# Mutating a minibinder against an ArsR/SmtB transcription factor

The target is a metalloregulator of the ArsR/SmtB transcription factor family from Gammaproteobacteria, possibly a single domain of it. Its binding site is largely helical and hydrophobic, and draws on both ends of the chain.

Target sequence: MADDIPLFSQAQQAANLLKTLSHPQRLLILCMLIDRPGTEAGELSQKSGLSPSATSQHLARMKSEGLIESTREARYVRYQIKDHAVHAIIATLKQLYCPGE

Starting minibinder, 89 residues: SNNMAGLTPEEKKLWRILIVALGFLILAVESKDKKERRAYLKVARRLVRFVYKKNPKIAKKALREMKKEGGPKEMIKAYKKFVKEAAAQ

Predicted structure:
Amino acid sequence: MADDIPLFSQAQQAANLLKTLSHPQRLLILCMLIDRPGTEAGELSQKSGLSPSATSQHLARMKSEGLIESTREARYVRYQIKDHAVHAIIATLKQLYCPGE
Amino acid sequence: SNNMAGLTPEEKKLWRILIVALGFLILAVESKDKKERRAYLKVARRLVRFVYKKNPKIAKKALREMKKEGGPKEMIKAYKKFVKEAAAQ
Repeated sequence: MADDIPLFSQAQQAANLLKTLSHPQRLLILCMLIDRPGTEAGELSQKSGLSPSATSQHLARMKSEGLIESTREARYVRYQIKDHAVHAIIATLKQLYCPGE
Repeated sequence: SNNMAGLTPEEKKLWRILIVALGFLILAVESKDKKERRAYLKVARRLVRFVYKKNPKIAKKALREMKKEGGPKEMIKAYKKFVKEAAAQ
């Protein structure tokens, strides 16, 4: 495959990203961030059913990978999706599997 | 190159969904676990059907691009099969 073939290059980038996102816990967090950008970690933990430490580990990992970003608001840290490809992937999956929710 | 040149905003959305479908097909081809592979194929099939029903032109454009660019034979074969399935409905 040639290095500058854009369709297969784009598909490979999508596959790599999907592999990174293939943790159920990460997908759940990202779905919540699609619904409510700026959700703080405590709410993410509570609604996802993940422990605070597991939630923090996933958030830290996704942030270091450039998938999400955070803003500090007083004592709260709020998260939103940074990567446009992540947003598109998660939004697409929600639309197809949860269209009217 | 810019596959999205000349596409409307709605067509660009469908093209992006189709790129996600192709990503799942790559994961299916690479997977060594039968259960995992079947799950990836199921999602890819559903995404291709969705794109085809909204705009068959976009689904067919991707097939033409794959034929020109080359790529994994199993992925292209599965994609073509899913397009044929969508067209038959």

Initially, binder helix 1 lay against target residues including L7, A11, A15, L18, T92 and L93. Helix 2 met the target's L96 and Y97, while helices 3 and 4 reached its F8.

Nothing here was measured experimentally; all structures and binding effects are computational predictions. Each step mutated the parent sequence, meaning the best design so far, and only improvements were carried forward.

## Step 1: I17T + E30A + E69D

Think of I17T + E30A + E69D as roughly neutral for predicted binding. The shorter D69 kept target P6 but lost L7 and F8. Binder T17 let go of target T92, which binder L47 picked up, and A30 gave up only a marginal contact. The contacts did not explain why these losses were tolerated.

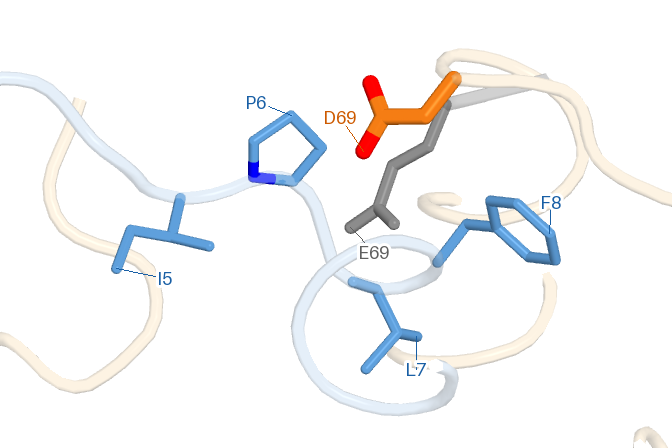
E69D beside target I5, P6, L7 and F8, with the old side chain gray, the new one orange and target residues blue. Only one of the repeated predictions is pictured each time, with dashes for its possible hydrogen bonds; the text counts only contacts that most of the models share.

## Step 2: R46I + E69T

Note that R46I + E69T weakened predicted affinity. In helix 2, R46 had hydrogen-bonded to the backbone of target L96 and rested against Y97; isoleucine's side chain cannot make that bond. In helix 3, T69 only grazed target P6 and L7. Either loss could have mattered.

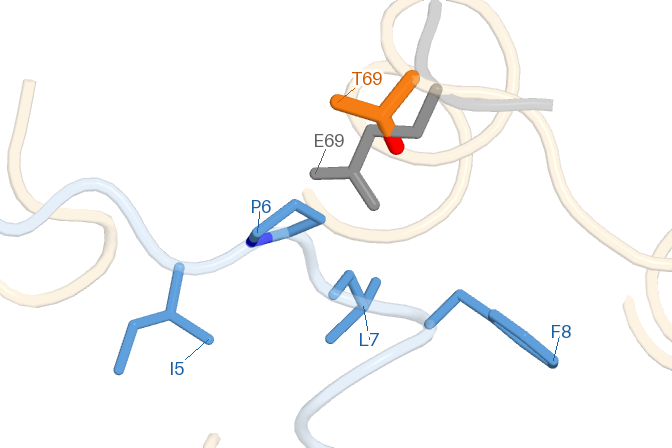
E69T beside target I5, P6, L7 and F8.

## Step 3: L22A + F24V + L27A

For L22A + F24V + L27A, the computed change in binding was a large decrease. In helix 1, L22 had covered target L7 and A11, F24 target L18 and L93, and L27 target A15, L18 and K19. The variant could not be placed reliably, plausibly because so much hydrophobic surface was removed.

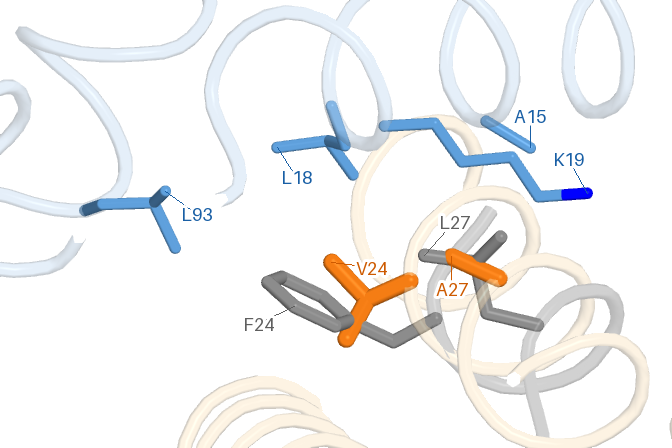
L27A and F24V with target A15, L18, K19 and L93.

## Step 4: F24Y + L27F

The F24Y + L27F variant's modelled grip was looser than before. Both positions had contacted target L18; one now gained a hydroxyl and the other an aromatic ring. Crowding was possible, but without a dependable model of the complex, neither mutation could be singled out.

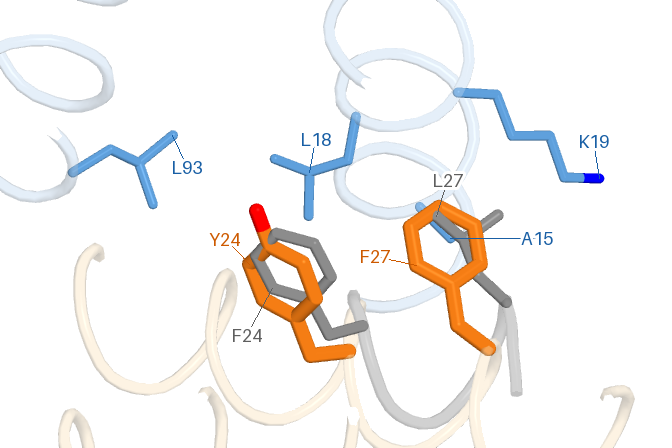
L27F and F24Y with target A15, L18, K19 and L93.

## Step 5: L22Y + E69R

The L22Y + E69R variant was predicted to engage the target far less strongly than the parent sequence. Both original residues had leaned on target L7. Larger side chains, one with reversed charge, may have fitted poorly there, although their placement was uncertain.

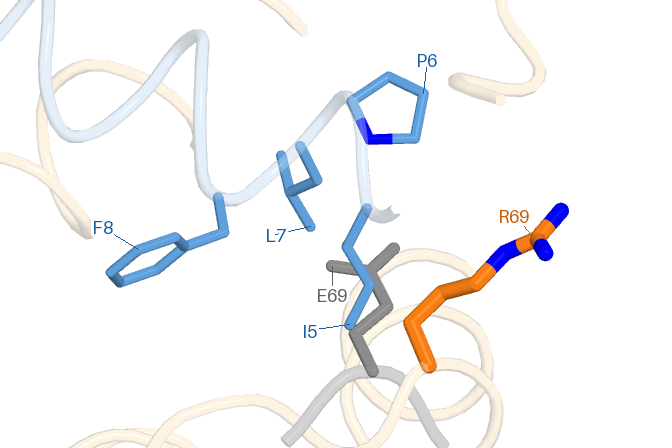
E69R near target I5, P6, L7 and F8.

## Step 6: I17H + I26V

I17H + I26V amounted to a predicted upgrade. In helix 1, H17 preserved packing against target T92 and added a hydrogen bond to it, which isoleucine's side chain cannot offer. The smaller V26 released target Q12 but still covered A11 and A15, and binder R46 gained packing against target L96. The new bond may have helped, though it was not tested alone. Both mutations entered the parent sequence.

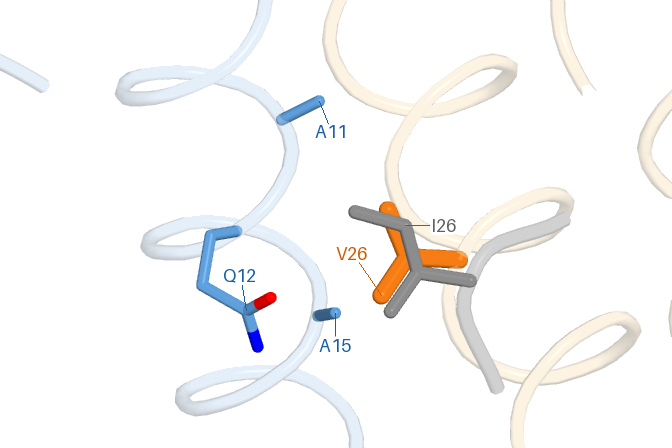
I26V facing target A11, Q12 and A15.

## Step 7: V20A + G23D + E69A

Note that V20A + G23D + E69A sharply weakened predicted affinity, leaving no trustworthy bound structure. Binder V20 had contacted target I89 and T92, and E69 had hydrogen-bonded to the target backbone at L7 and F8. Besides trimming these side chains, the step put a charge where G23 lay near target A11, A14, A15 and L18, probably a costly place to bury one.

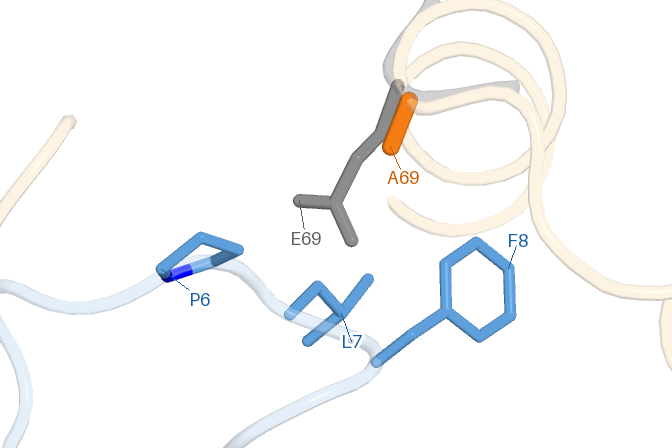
E69A, laid onto the earlier design's pose, with target P6, L7 and F8.

## Step 8: L27Q + R46M + E69L

With L27Q + R46M + E69L, computed binding fell steeply, and the binder's position was unresolved. M46 and L69 lacked the polar groups that had bonded to the target backbone, while Q27 brought an amide to a position that had covered target A15 and L18. Polarity may have been mismatched in both directions.

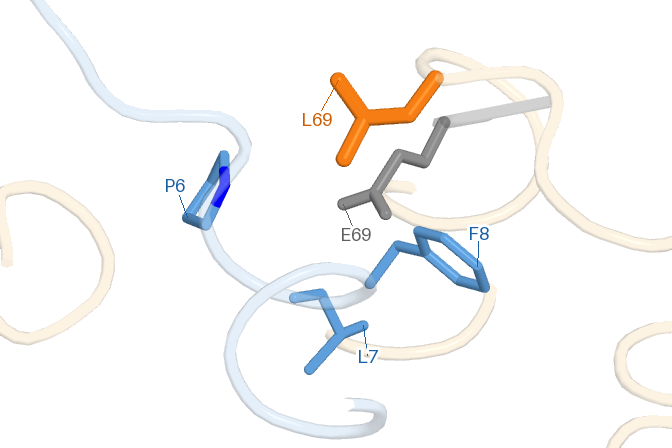
E69L beside target P6, L7 and F8.

## Step 9: L22R + V26D

The L22R + V26D variant's predicted grip was far looser than before. The parent's residues had covered target L7, A11 and A15, whose nonpolar side chains cannot compensate a charge for losing its surrounding water. That probably explained the result, though no reliable complex emerged.

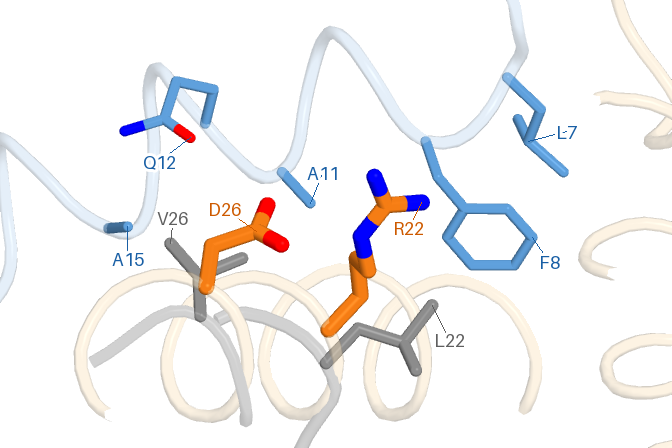
V26D and L22R with target L7, F8, A11, Q12 and A15.

## Step 10: S1F + R46V + G70I

In the model, S1F + R46V + G70I engaged the target less strongly than the parent sequence. V46 still touched target L96 but lost the backbone hydrogen bond and the Y97 contact. Binder H17 and V20 also lost packing against target T92. The new loop residues, F1 and I70, only skimmed the target and apparently offered little in return.

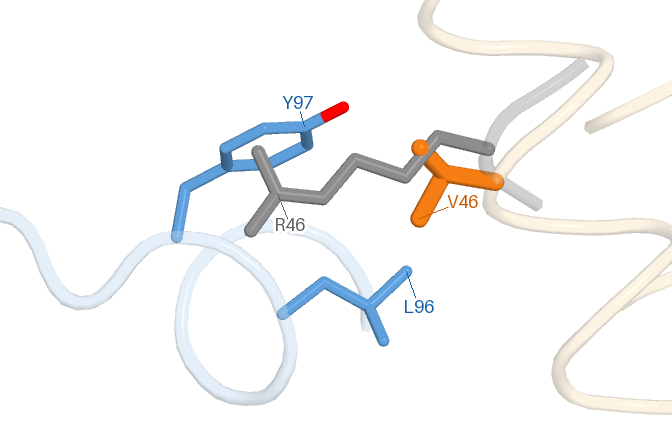
R46V beside target L96 and Y97.

## Step 11: M4H + H17N + G23F

Think of M4H + H17N + G23F as a major downgrade to predicted binding. Binder M4 had touched target D3, and H17 had bonded to target T92. Glycine at 23 may have let helix 1 approach the target's alanines closely, leaving no room for a ring, but no credible bound arrangement was available to confirm this.

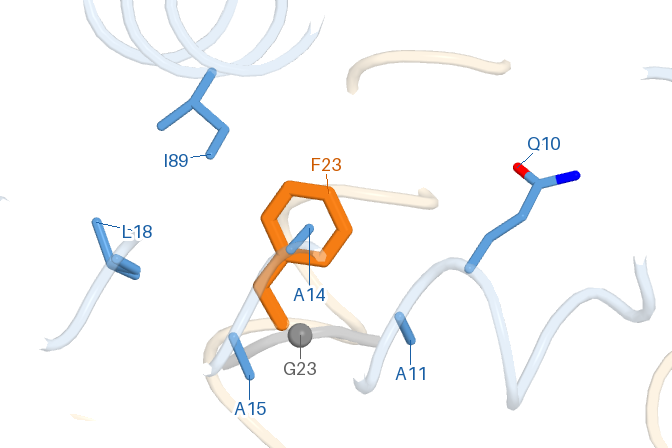
G23F among target Q10, A11, A14, A15, L18 and I89.

## Step 12: N2K + F24I

Note that N2K + F24I left predicted affinity about as it was. I24 lost target L93 and only brushed L18, binder L22 lost target A11, and K2 made no lasting contact. An aromatic ring at 24 thus seemed dispensable in this parent sequence, which was retained.

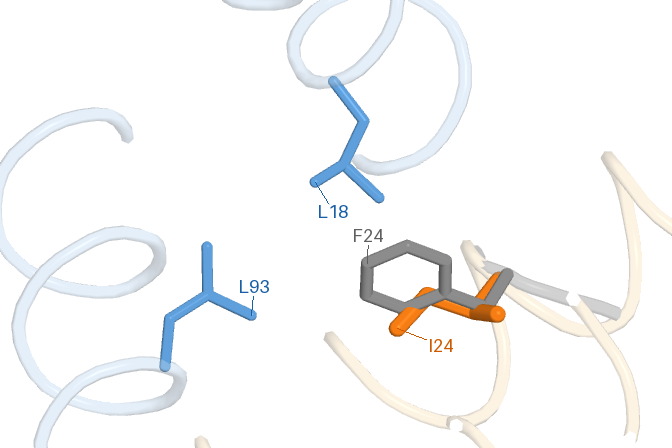
F24I facing target L18 and L93.

## Step 13: L22M + F24Y + V43E

For L22M + F24Y + V43E, the computed change in binding was an increase. Flexible M22 reached target F8 as well as L7 and A11. Y24 kept target L18 and hydrogen-bonded to Y97, suiting a spot where nonpolar surface adjoins a hydroxyl. E43 scarcely met the target.

Nearby, binder R16 gained target A88, I19 traded target L7 for I89, V20 traded target I89 for L93, and H17 lost its hydrogen bond. All three mutations were carried forward. Since F24Y also appeared in step 4, its value may depend on its partners, or L27F may have caused that decline.

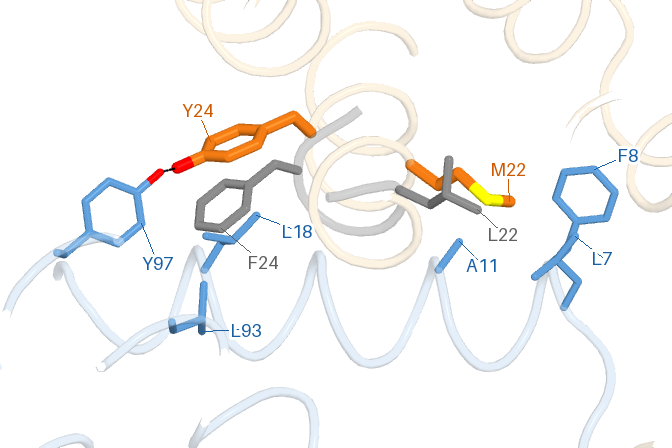
L22M and F24Y with target L7, F8, A11, L18, L93 and Y97.

## Step 14: S31T + A62M + E69Q

The S31T + A62M + E69Q variant's modelled grip was tighter than before. In helix 3, the longer M62 packed against target L7, as did M66. Q69 retained packing and a backbone hydrogen bond at target L7 while releasing P6 and F8; T31 had no stable contact. Enclosing that leucine more fully plausibly helped, and this variant became the parent sequence.

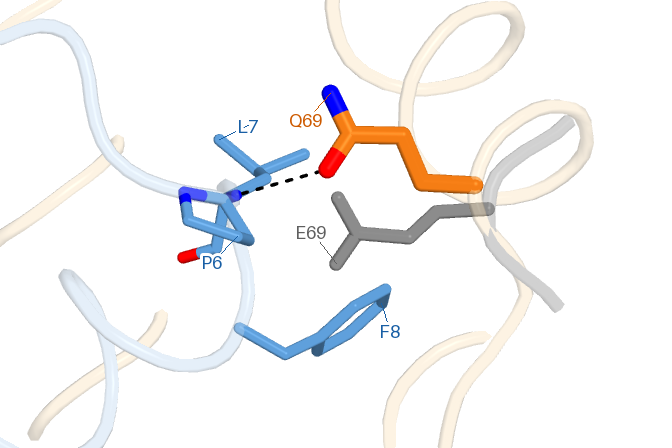
E69Q beside target P6, L7 and F8.

## Step 15: R16S + P72L

The R16S + P72L variant was predicted to engage the target more strongly than the parent sequence, and replaced it. S16 gave up arginine's packing against target T92, while loop residue L72 touched target F8 as proline had. Binder M22 lost packing against target F8, and M66 against both L7 and F8. These contacts did not explain the gain.

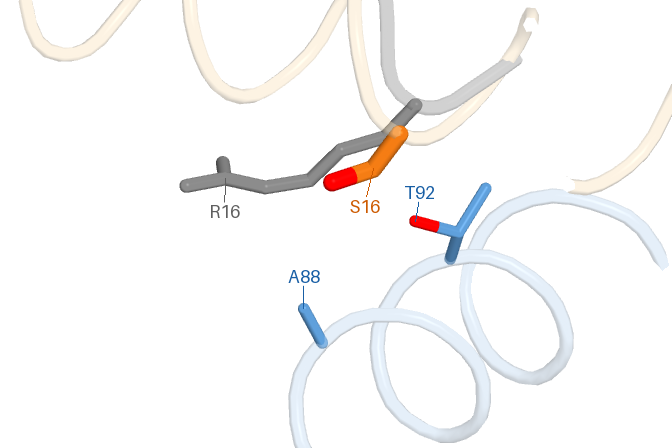
R16S near target A88 and T92.

## Step 16: L47V + M62H

L47V + M62H was a large downgrade to expected binding, with no reliable placement of the binder. L47 had rested on target L96, and M62 on target L7. The shorter valine and more polar histidine were probably poorer partners for these leucines.

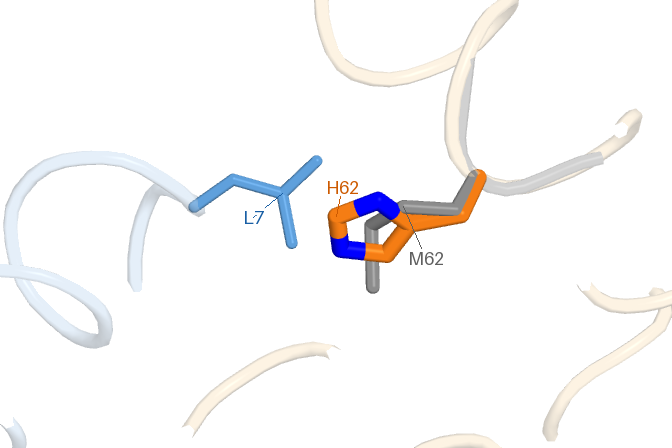
M62H, laid onto the earlier design's pose, with target L7.

## Step 17: L27V + M66F + M75D

Note that L27V + M66F + M75D greatly weakened predicted affinity. V27 no longer reached target L18, binder M22 lost target A11, and D75 in helix 4 lost methionine's light contact with target F8 and A11. New packing of F66 against target L7 and a salt bridge from binder E30 to target K19 evidently did not compensate.

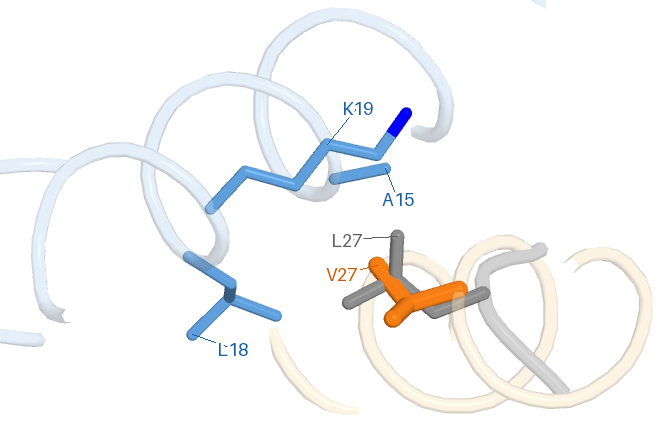
L27V facing target A15, L18 and K19.

## Step 18: L27K + R46Y

With L27K + R46Y, computed binding decreased sharply. K27 still contacted target A15 and L18 but lost K19, perhaps through repulsion between like charges. Y46 lost what was by then only a faint contact with target Y97, making K27 the likelier cause, though it was not isolated.

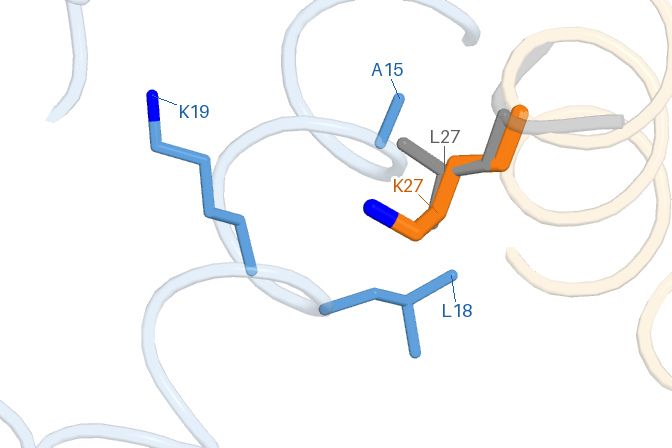
L27K facing target A15, L18 and K19.

## Step 19: I19R + Y24M + E43D

The I19R + Y24M + E43D variant's predicted grip was far looser than before. R19 hydrogen-bonded to target Q10 but lost I89, and M24 kept target L18 without bonding to Y97. D43 took over that bond and packed against target L96 and Y97. Binder H17 regained its bond to target T92, while V20 exchanged target L93 for L18 and I89. The new bonds may not have repaid the cost of drawing charges into the interface.

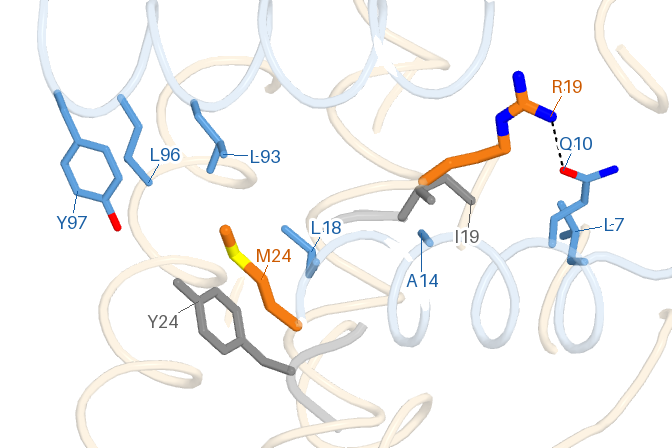
I19R and Y24M with target L7, Q10, A14, L18, L93, L96 and Y97.

## The final design

The best design came from step 15 and was predicted to bind far better than the start. It carried R16S + I17H + L22M + F24Y + I26V + S31T + V43E + A62M + E69Q + P72L.

Final sequence: SNNMAGLTPEEKKLWSHLIVAMGYLVLAVETKDKKERRAYLKEARRLVRFVYKKNPKIAKKMLREMKKQGGLKEMIKAYKKFVKEAAAQ

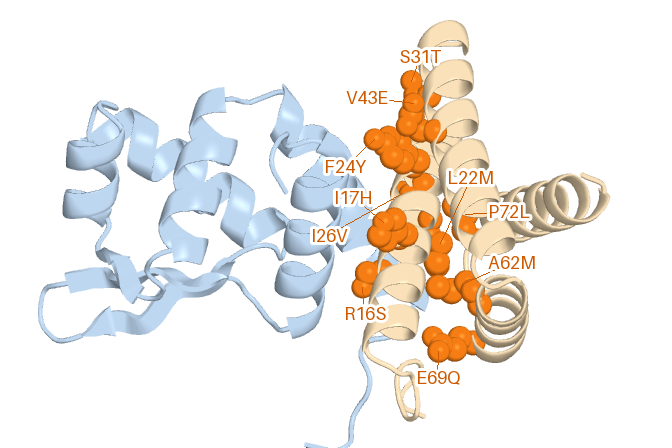
The final complex, with the target pale blue, the binder pale orange and side chains that differ from the start as orange spheres.

## What this target wants

The predictions favored a mostly hydrophobic face on binder helix 1: I19 against target Q10 and I89, V20 against T92 and L93, M22 against L7 and A11, V26 against A11 and A15, and L27 against A15, L18 and K19. Elsewhere, nonpolar binder residues L47, M62 and L72 covered target L96, L7 and F8, respectively.

The favored polar residues also packed. Binder H17 lay against target T92 and L96, Y24 covered target L18 while bonding to Y97, and Q69 touched target L7 while bonding to its backbone.

Because mutations came in groups, individual preferences remain inferences. Still, the predictions favored keeping glycine at binder position 23 and leucine at 27, and avoiding charges at 19, 22, 23, 26 and 27. They also argued against shrinking several hydrophobic side chains together, or giving up their packing to gain a polar contact.